Mutating a nanobody against a bacterial DNA-binding protein

The target is a DNA-binding protein from Pseudomonadota.

Target sequence: MMQTVSIPPNLAEISKGRDHIQTAEVARITNHKPQTVRKSYCMTGAYFGIRPLKLGNRLLWPVADIAKLLNGGVAQ

Starting nanobody sequence: QVQLQESGGGLVQAGGSLRLSCAVSGISASSARMYWYRQAPGKQRELVAIIGRSGGTDYADSAKGRFTISRDNTKNTVYLQMDNLKPEDTAVYYCNAYWGLREYWGQGTQVTVSS

Co-folded model of the target and the binder:
């Protein structure tokens, strides 16, 4: 069972085919400052309900989840 | 049924090498995000290496330069080559896959690095 998610053009350009992007890239595509994303993560463990992977000291955000958010985020 | 089976662990002296294998069944490994995690006694499970569906890789700082994740699509198997092993690499190593919005875990393989 595999979901196909349409990748918006701006996200496609930023992600460059990767499966994960970093916090600064998430901030850029959602038109917020990186601090906003970090604060949400610190307070709730997520950003708009998206939970990142932690790789050492870096947070990695799944592109598929960001794409769902940008496409209007459905109750799924 | 999706299954992940790790192998290749064992006892090795510091400075040595091991190659871990994660045999994948039930799905194509190339259609999943594949990860290696490890958990040392008394510590939280930590992410060590990533290989994405596109083949892109990333590593924890503690593994960078010493560990290499790879995938052989003809054998449907993901590998973790571990070189220049250190006692702090001692842990149970787990293969993890994210496919179809579900996570799948192997049973783990023990790696013990003696000084």

Every structure and binding outcome here comes from a computed prediction, not a measurement.

The binder's Arg33, in CDR1, rests against target Asp19, while Gly100, in CDR3, has no steady contact. Which way does affinity shift with Arg33 to Tyr plus Gly100 to Tyr?

Downward; predicted affinity drops, and the starting design remains the parent sequence. The variant cannot be placed reliably on the target. A bulky ring may crowd either site, but the two mutations cannot be judged separately.

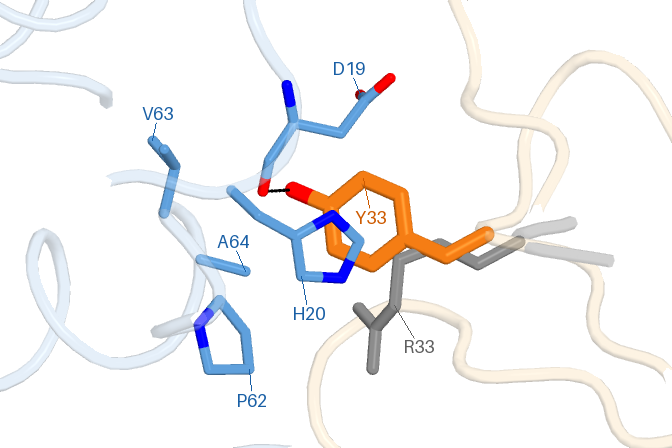
Arg33 to Tyr, with the old side chain in gray, the new one in orange, and target Asp19, His20, Pro62, Val63 and Ala64 in blue. Here and below, any dashes link polar atoms that lie close in one sampled model; the text goes by what most predictions agree on, which may be fewer bonds.

The binder's Tyr35, in CDR1, hydrogen bonds to target His20 and lies against both that residue and target Leu53. Does the Tyr35 to Leu variant bind more or less avidly than the parent sequence?

Less avidly, by prediction, and no dependable binding arrangement emerges. Leucine is hydrophobic but has neither the flat ring nor the hydroxyl, so it probably cannot reproduce the grip on the histidine.

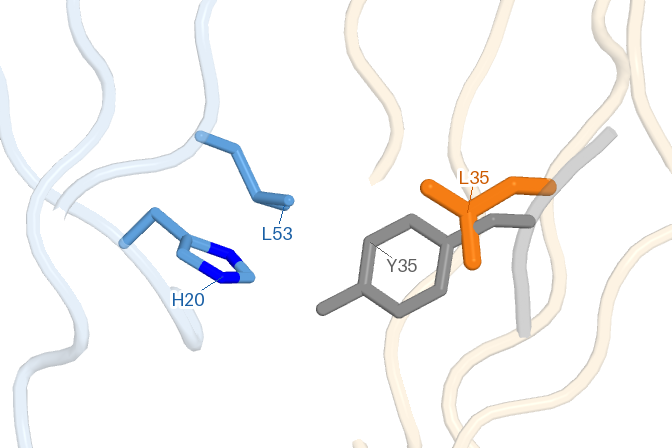
Tyr35 to Leu, shown with target His20 and Leu53.

In the binder's CDR3, Trp99 grazes target Met1 and Met2, and Leu101 just reaches target Lys68. How does the binder fare with Trp99 to Tyr and Leu101 to Gln?

It is predicted to roughly match the parent sequence, and neither mutation is kept. Tyr99 has no steady partner, Gln101 still brushes target Lys68, and the binder's Arg53 loses its salt bridge to target Asp19. Both mutated positions seem peripheral in this design.

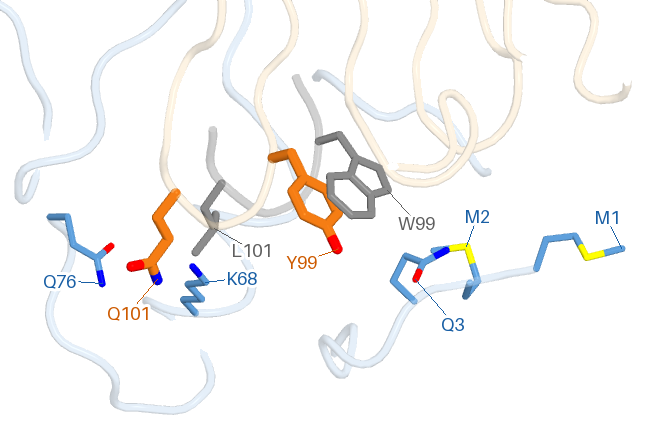
Trp99 to Tyr and Leu101 to Gln, with target Met1, Met2, Gln3, Lys68 and Gln76.

The binder's Arg53, in CDR2, touches target Met2 and makes a salt bridge and a backbone hydrogen bond with target Asp19. In which direction does Arg53 to Asn move affinity?

In neither; predicted affinity is about unchanged, and arginine stays. Asn53 keeps the backbone hydrogen bond but gives up the other contacts. This suggests that the main chain matters more here than the charge, perhaps because a salt bridge near water brings little net gain.

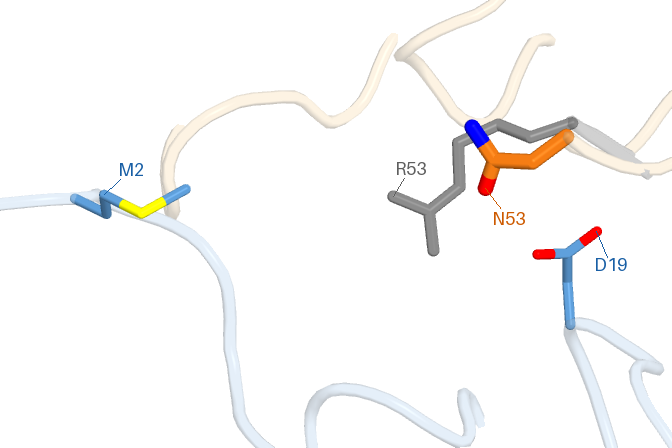
Arg53 to Asn, shown with target Met2 and Asp19.

The binder's Ile50, in CDR2, lightly touches target His20, Leu55 and Leu60, and its Leu101 grazes target Lys68. Is binding more or less avid with Ile50 to Met and Leu101 to Met?

Less avid, according to the prediction, which yields no trustworthy complex. A long, flexible methionine may fit less neatly than the branched isoleucine, though either mutation could be responsible.

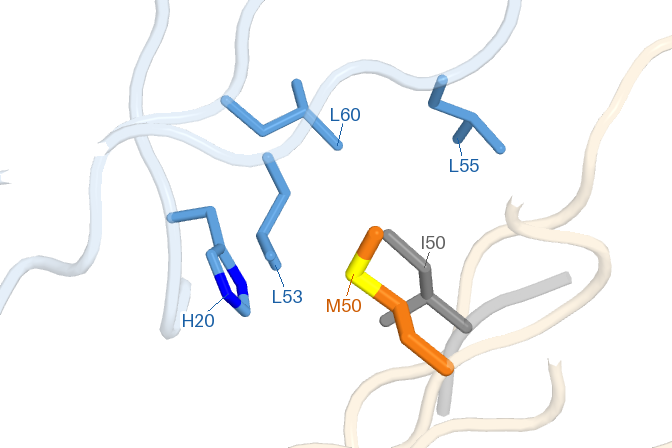
Ile50 to Met, shown with target His20, Leu53, Leu55 and Leu60.

The binder's Trp99 makes only glancing contact with target Met1 and Met2. How does Trp99 to Phe, on its own, compare with the parent sequence?

It is expected to perform about equally and is not carried forward. Phe99 has no steady contact with the target, so the larger tryptophan ring probably adds little by reaching those methionines.

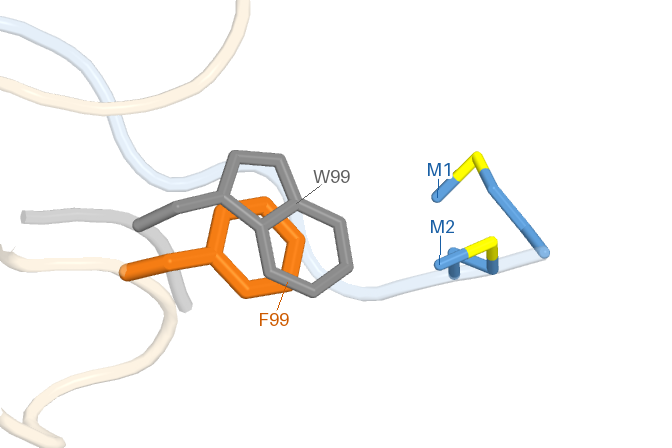
Trp99 to Phe, shown with target Met1 and Met2.

The binder's Gly52, in CDR2, sits just within reach of target Asp19. Which way does Gly52 to Arg shift affinity?

Downward; computed affinity falls, and the variant's position on the target is uncertain. Although the aspartate looks like a natural partner, it lies between target Arg18 and His20, and a long, positive side chain may suit that stretch poorly.

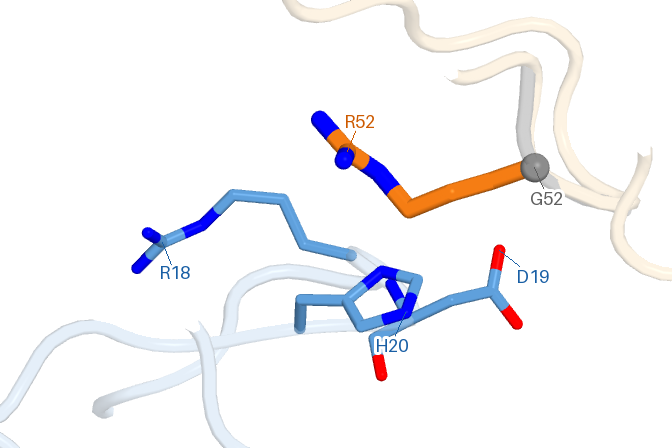
Gly52 to Arg, laid onto the parent sequence's pose, with target Arg18, Asp19 and His20.

The binder's Tyr98, in CDR3, has no steady contact, and the adjacent Trp99 skims target Met1 and Met2. Does a variant with Tyr98 to Asp and Trp99 to Asp bind more or less avidly?

Less avidly, in the prediction, with no reliable placement. The old contacts are too faint to explain this. Replacing neighboring aromatic rings with negative charges might disturb the shape of the loop.

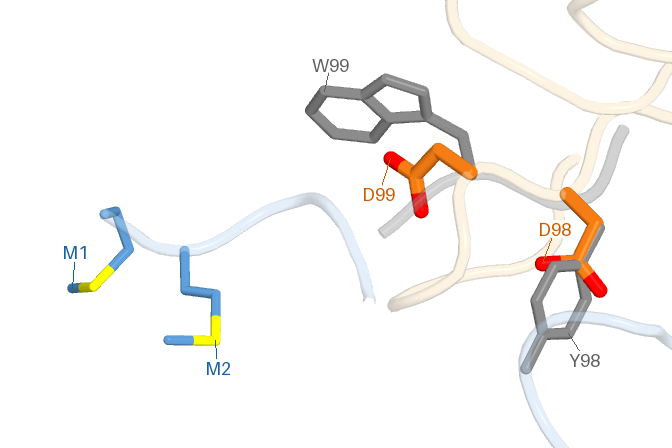
Tyr98 to Asp and Trp99 to Asp, with target Met1 and Met2.

The binder's Arg33 lies against target Asp19 without forming a salt bridge. How does Arg33 to Asn affect the binder?

It is predicted to outperform the parent sequence by a wide margin, and it becomes the new parent. Asn33 nestles against target Asp19 and His20. In CDR3, Tyr98 gains a hydrogen bond to target Asp65, and Leu101 settles against target Ala64. Meanwhile, the binder's Arg53 loses its salt bridge to target Asp19, and its Ser54 loses a hydrogen bond to the backbone of target Gly17. The short, neutral amide probably lets the binder seat itself so that CDR3 reaches the target's helix.

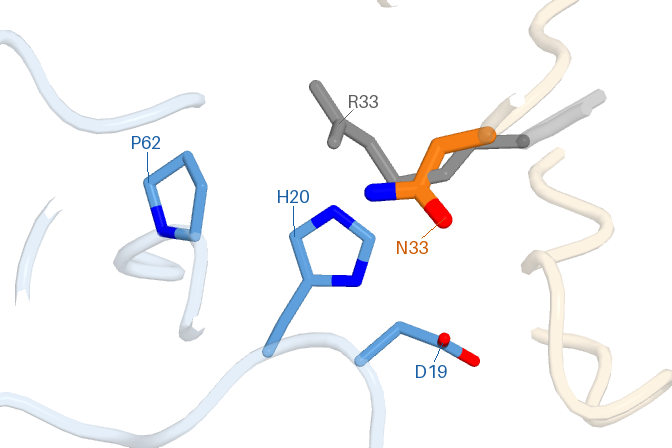
Arg33 to Asn, shown with target Asp19, His20 and Pro62.

The binder's Leu101 now leans on Ala64 and Lys68 in that target helix. In which direction does Leu101 to Asn move affinity?

Downward; affinity is expected to drop, so leucine stays. Asn101 forms a hydrogen bond to target Lys68 but loses the packing. That bond, for which water competes, probably does not repay the loss of nonpolar contact with the alanine and the lysine's hydrocarbon stem.

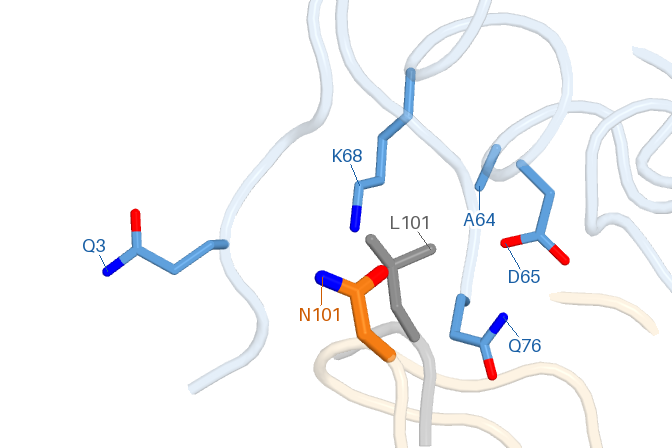
Leu101 to Asn, shown with target Gln3, Ala64, Asp65, Lys68 and Gln76.

The binder's Tyr98 hydrogen bonds to target Asp65. Does the Tyr98 to His variant bind more or less avidly than the parent sequence?

About equally avidly, as modelled, and tyrosine is retained. His98 loses the bond and only brushes target Leu53. The bond therefore appears dispensable, at least when another aromatic ring fills the position.

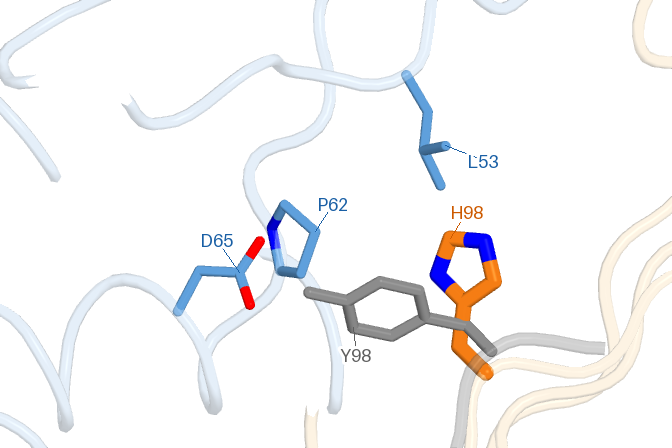
Tyr98 to His, shown with target Leu53, Pro62 and Asp65.

In the binder's CDR3, Gly100 grazes target Gln3, and Glu103 has no steady contact. How does the binder fare with Gly100 to His and Glu103 to Asn?

It is predicted to outperform the parent sequence, and both mutations are carried forward. His100 lightly touches target Thr4, Asn103 still has no steady partner, and the binder's framework residue Leu47 gains contact with target Leu53. These small changes do not clearly explain the gain. Replacing glycine may steady the loop, or removing a negative charge may help, but neither mutation is tested alone.

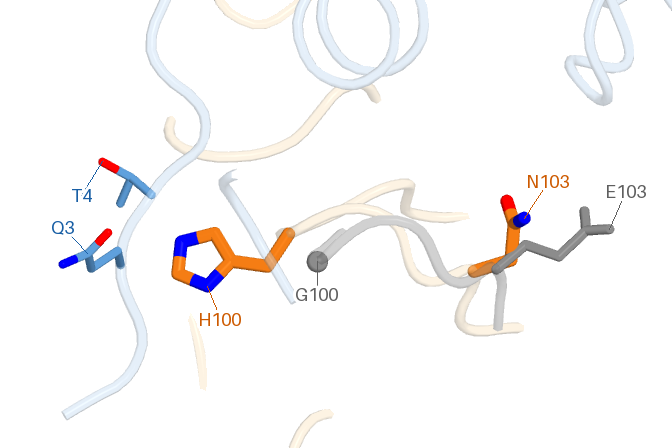
Gly100 to His and Glu103 to Asn, with target Gln3 and Thr4.

The binder's Asn33 sits against target Asp19 and His20, and its Gly52 just reaches the same aspartate. Which way does affinity shift with Asn33 to Phe and Gly52 to Pro?

Sharply downward, by prediction, and no convincing complex is found. Phenylalanine may be too large and nonpolar for the asparagine's site, while proline may distort the CDR2 backbone. Either or both could account for the loss.

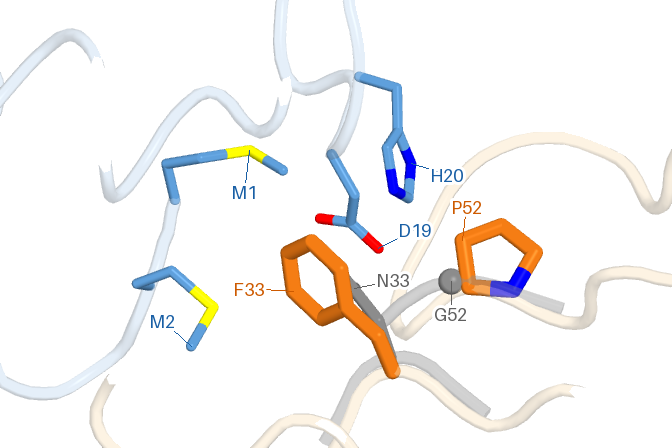
Asn33 to Phe and Gly52 to Pro, with target Met1, Met2, Asp19 and His20.

The parent sequence still has Asn33 against target Asp19 and His20. Is binding more or less avid with Asn33 to Lys alone?

Far less avid, as computed, with no reliable binding arrangement. Lysine and arginine have now both fared much worse than asparagine here. The site apparently prefers a compact, neutral side chain to a long, positive one, despite the nearby aspartate.

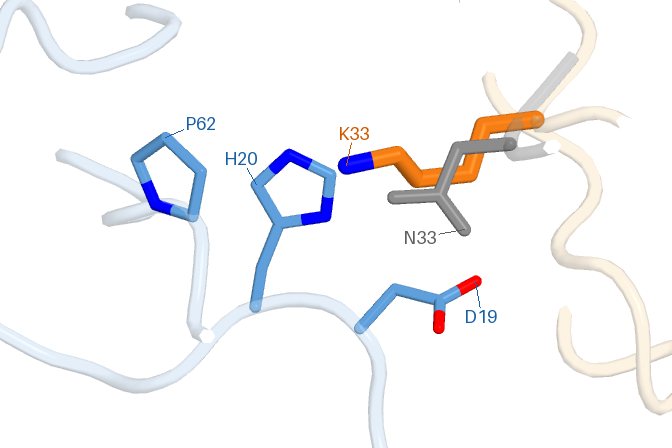
Asn33 to Lys, shown with target Asp19, His20 and Pro62.

In the current parent sequence, Tyr98 rests on target Pro62 and Asp65 and hydrogen bonds to the latter. How does Tyr98 to Lys affect the binder?

It is predicted to underperform the parent. Lys98 makes a salt bridge with target Asp65, and the binder's His100 gains contact with target Gln3, but the tyrosine's packing disappears. Since histidine is tolerated in the earlier variant, a ring seems more useful here than a complementary charge.

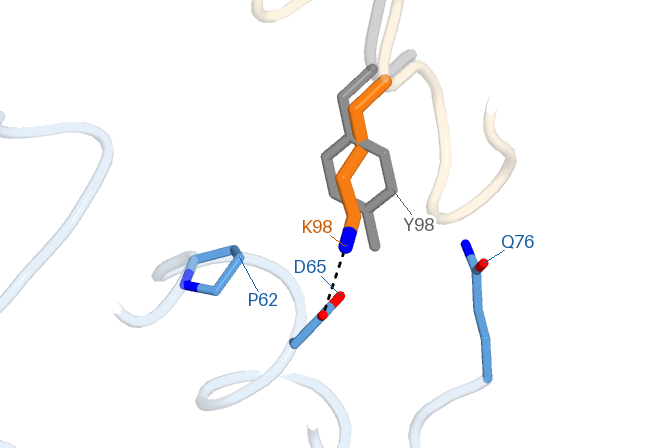
Tyr98 to Lys, shown with target Pro62, Asp65 and Gln76.

The binder's Ile50 only skims target His20, Leu55 and Leu60. In which direction does Ile50 to Leu move affinity?

In neither; modelled affinity is about the same, and isoleucine stays. Leu50 sits more closely against target His20 but no longer skims the leucines. A branched hydrophobic residue of equal size probably just redistributes the contact.

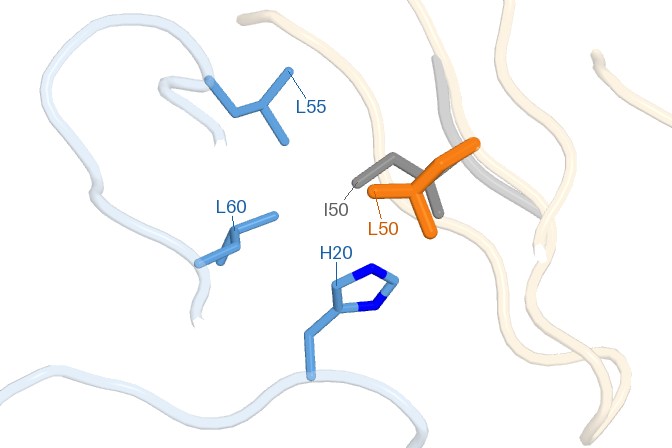
Ile50 to Leu, shown with target His20, Leu55 and Leu60.

The binder's Tyr35 lies against target His20 and Leu53 and hydrogen bonds to the histidine. Does the Tyr35 to Phe variant bind more or less avidly than the parent sequence?

Far less avidly, in the prediction, and it cannot be positioned with confidence. Phenylalanine keeps the ring and lacks only the hydroxyl. Together with the leucine variant, this points to the hydrogen bond with target His20 as an anchor of the interface.

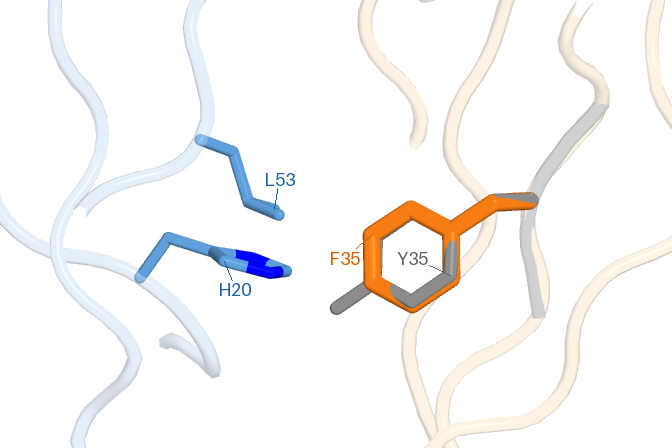
Tyr35 to Phe, laid onto the parent sequence's pose, with target His20 and Leu53.

The binder's Gly52 still makes only faint contact with target Asp19. How does Gly52 to Glu compare with the parent sequence?

It is predicted to outperform the parent and is kept. Glu52 lies along target Arg18, Asp19 and His20, hydrogen bonding to the backbone of the latter two and to the histidine's side chain. The binder's Arg53 packs against target Asp19 and regains its salt bridge, while the binder's Ser54 loses its hydrogen bonds to that aspartate. A carboxylate can accept bonds from backbone NH groups, which arginine's side chain cannot, and this probably outweighs the repulsion from the nearby aspartate.

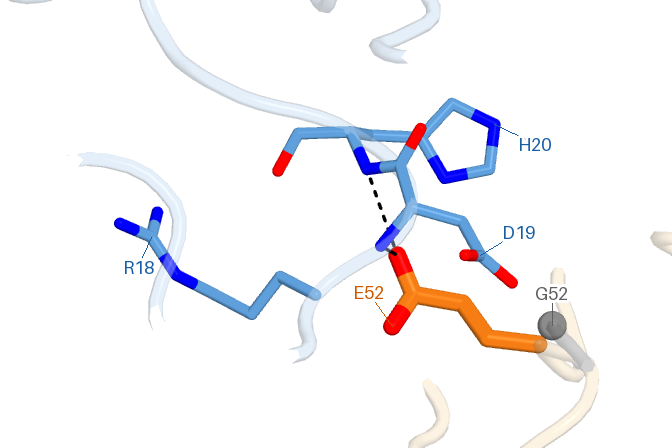
Gly52 to Glu, shown with target Arg18, Asp19 and His20.

The best design overall combines Arg33 to Asn, Gly52 to Glu, Gly100 to His and Glu103 to Asn. It is predicted to bind far better than the starting nanobody, and its interface is modelled with confidence.

Final sequence: QVQLQESGGGLVQAGGSLRLSCAVSGISASSANMYWYRQAPGKQRELVAIIERSGGTDYADSAKGRFTISRDNTKNTVYLQMDNLKPEDTAVYYCNAYWHLRNYWGQGTQVTVSS

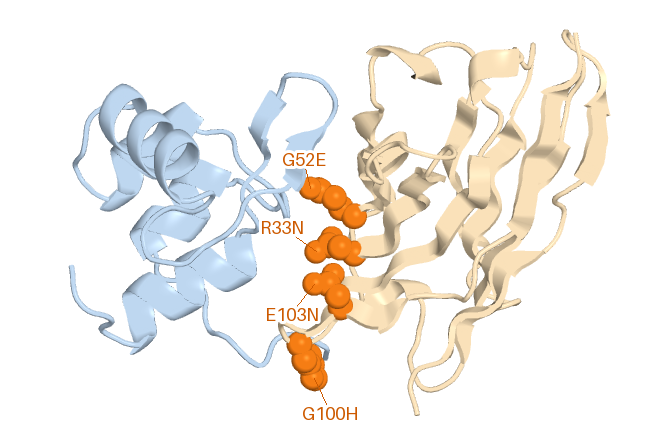
The whole final complex, with the target in pale blue, the binder in pale orange and the side chains that differ from the start as orange spheres.

What does this target want from a binder?

The predictions favor a close polar fit around the target loop from Arg18 to His20. On the binder, that means tyrosine with its hydroxyl at position 35, a compact asparagine at 33 and a hydrogen-bond-accepting glutamate at 52. At 53, the backbone bond seems to matter more than the side chain. Along the target's strands, binder Leu47 covers target Leu53 and Leu55, while binder Asp58 and the backbone of Tyr59 hold target Arg58, although no variant tests these positions.

At the target helix bearing Ala64, Asp65 and Lys68, the predictions favor an aromatic ring at binder position 98 and a nonpolar leucine at 101. The binder's His100 and Asn103 are favored as a pair, while position 99 tolerates other aromatic residues and 50 accepts leucine.

The predictions argue against long, positive side chains at binder positions 33 and 52, against removing the hydroxyl at 35, and against trading the packing at 98 or 101 for a salt bridge or hydrogen bond. Large rings at 33, methionine at 50 and 101, proline at 52 and aspartates at 98 and 99 are also suspect, though each appears only alongside another mutation.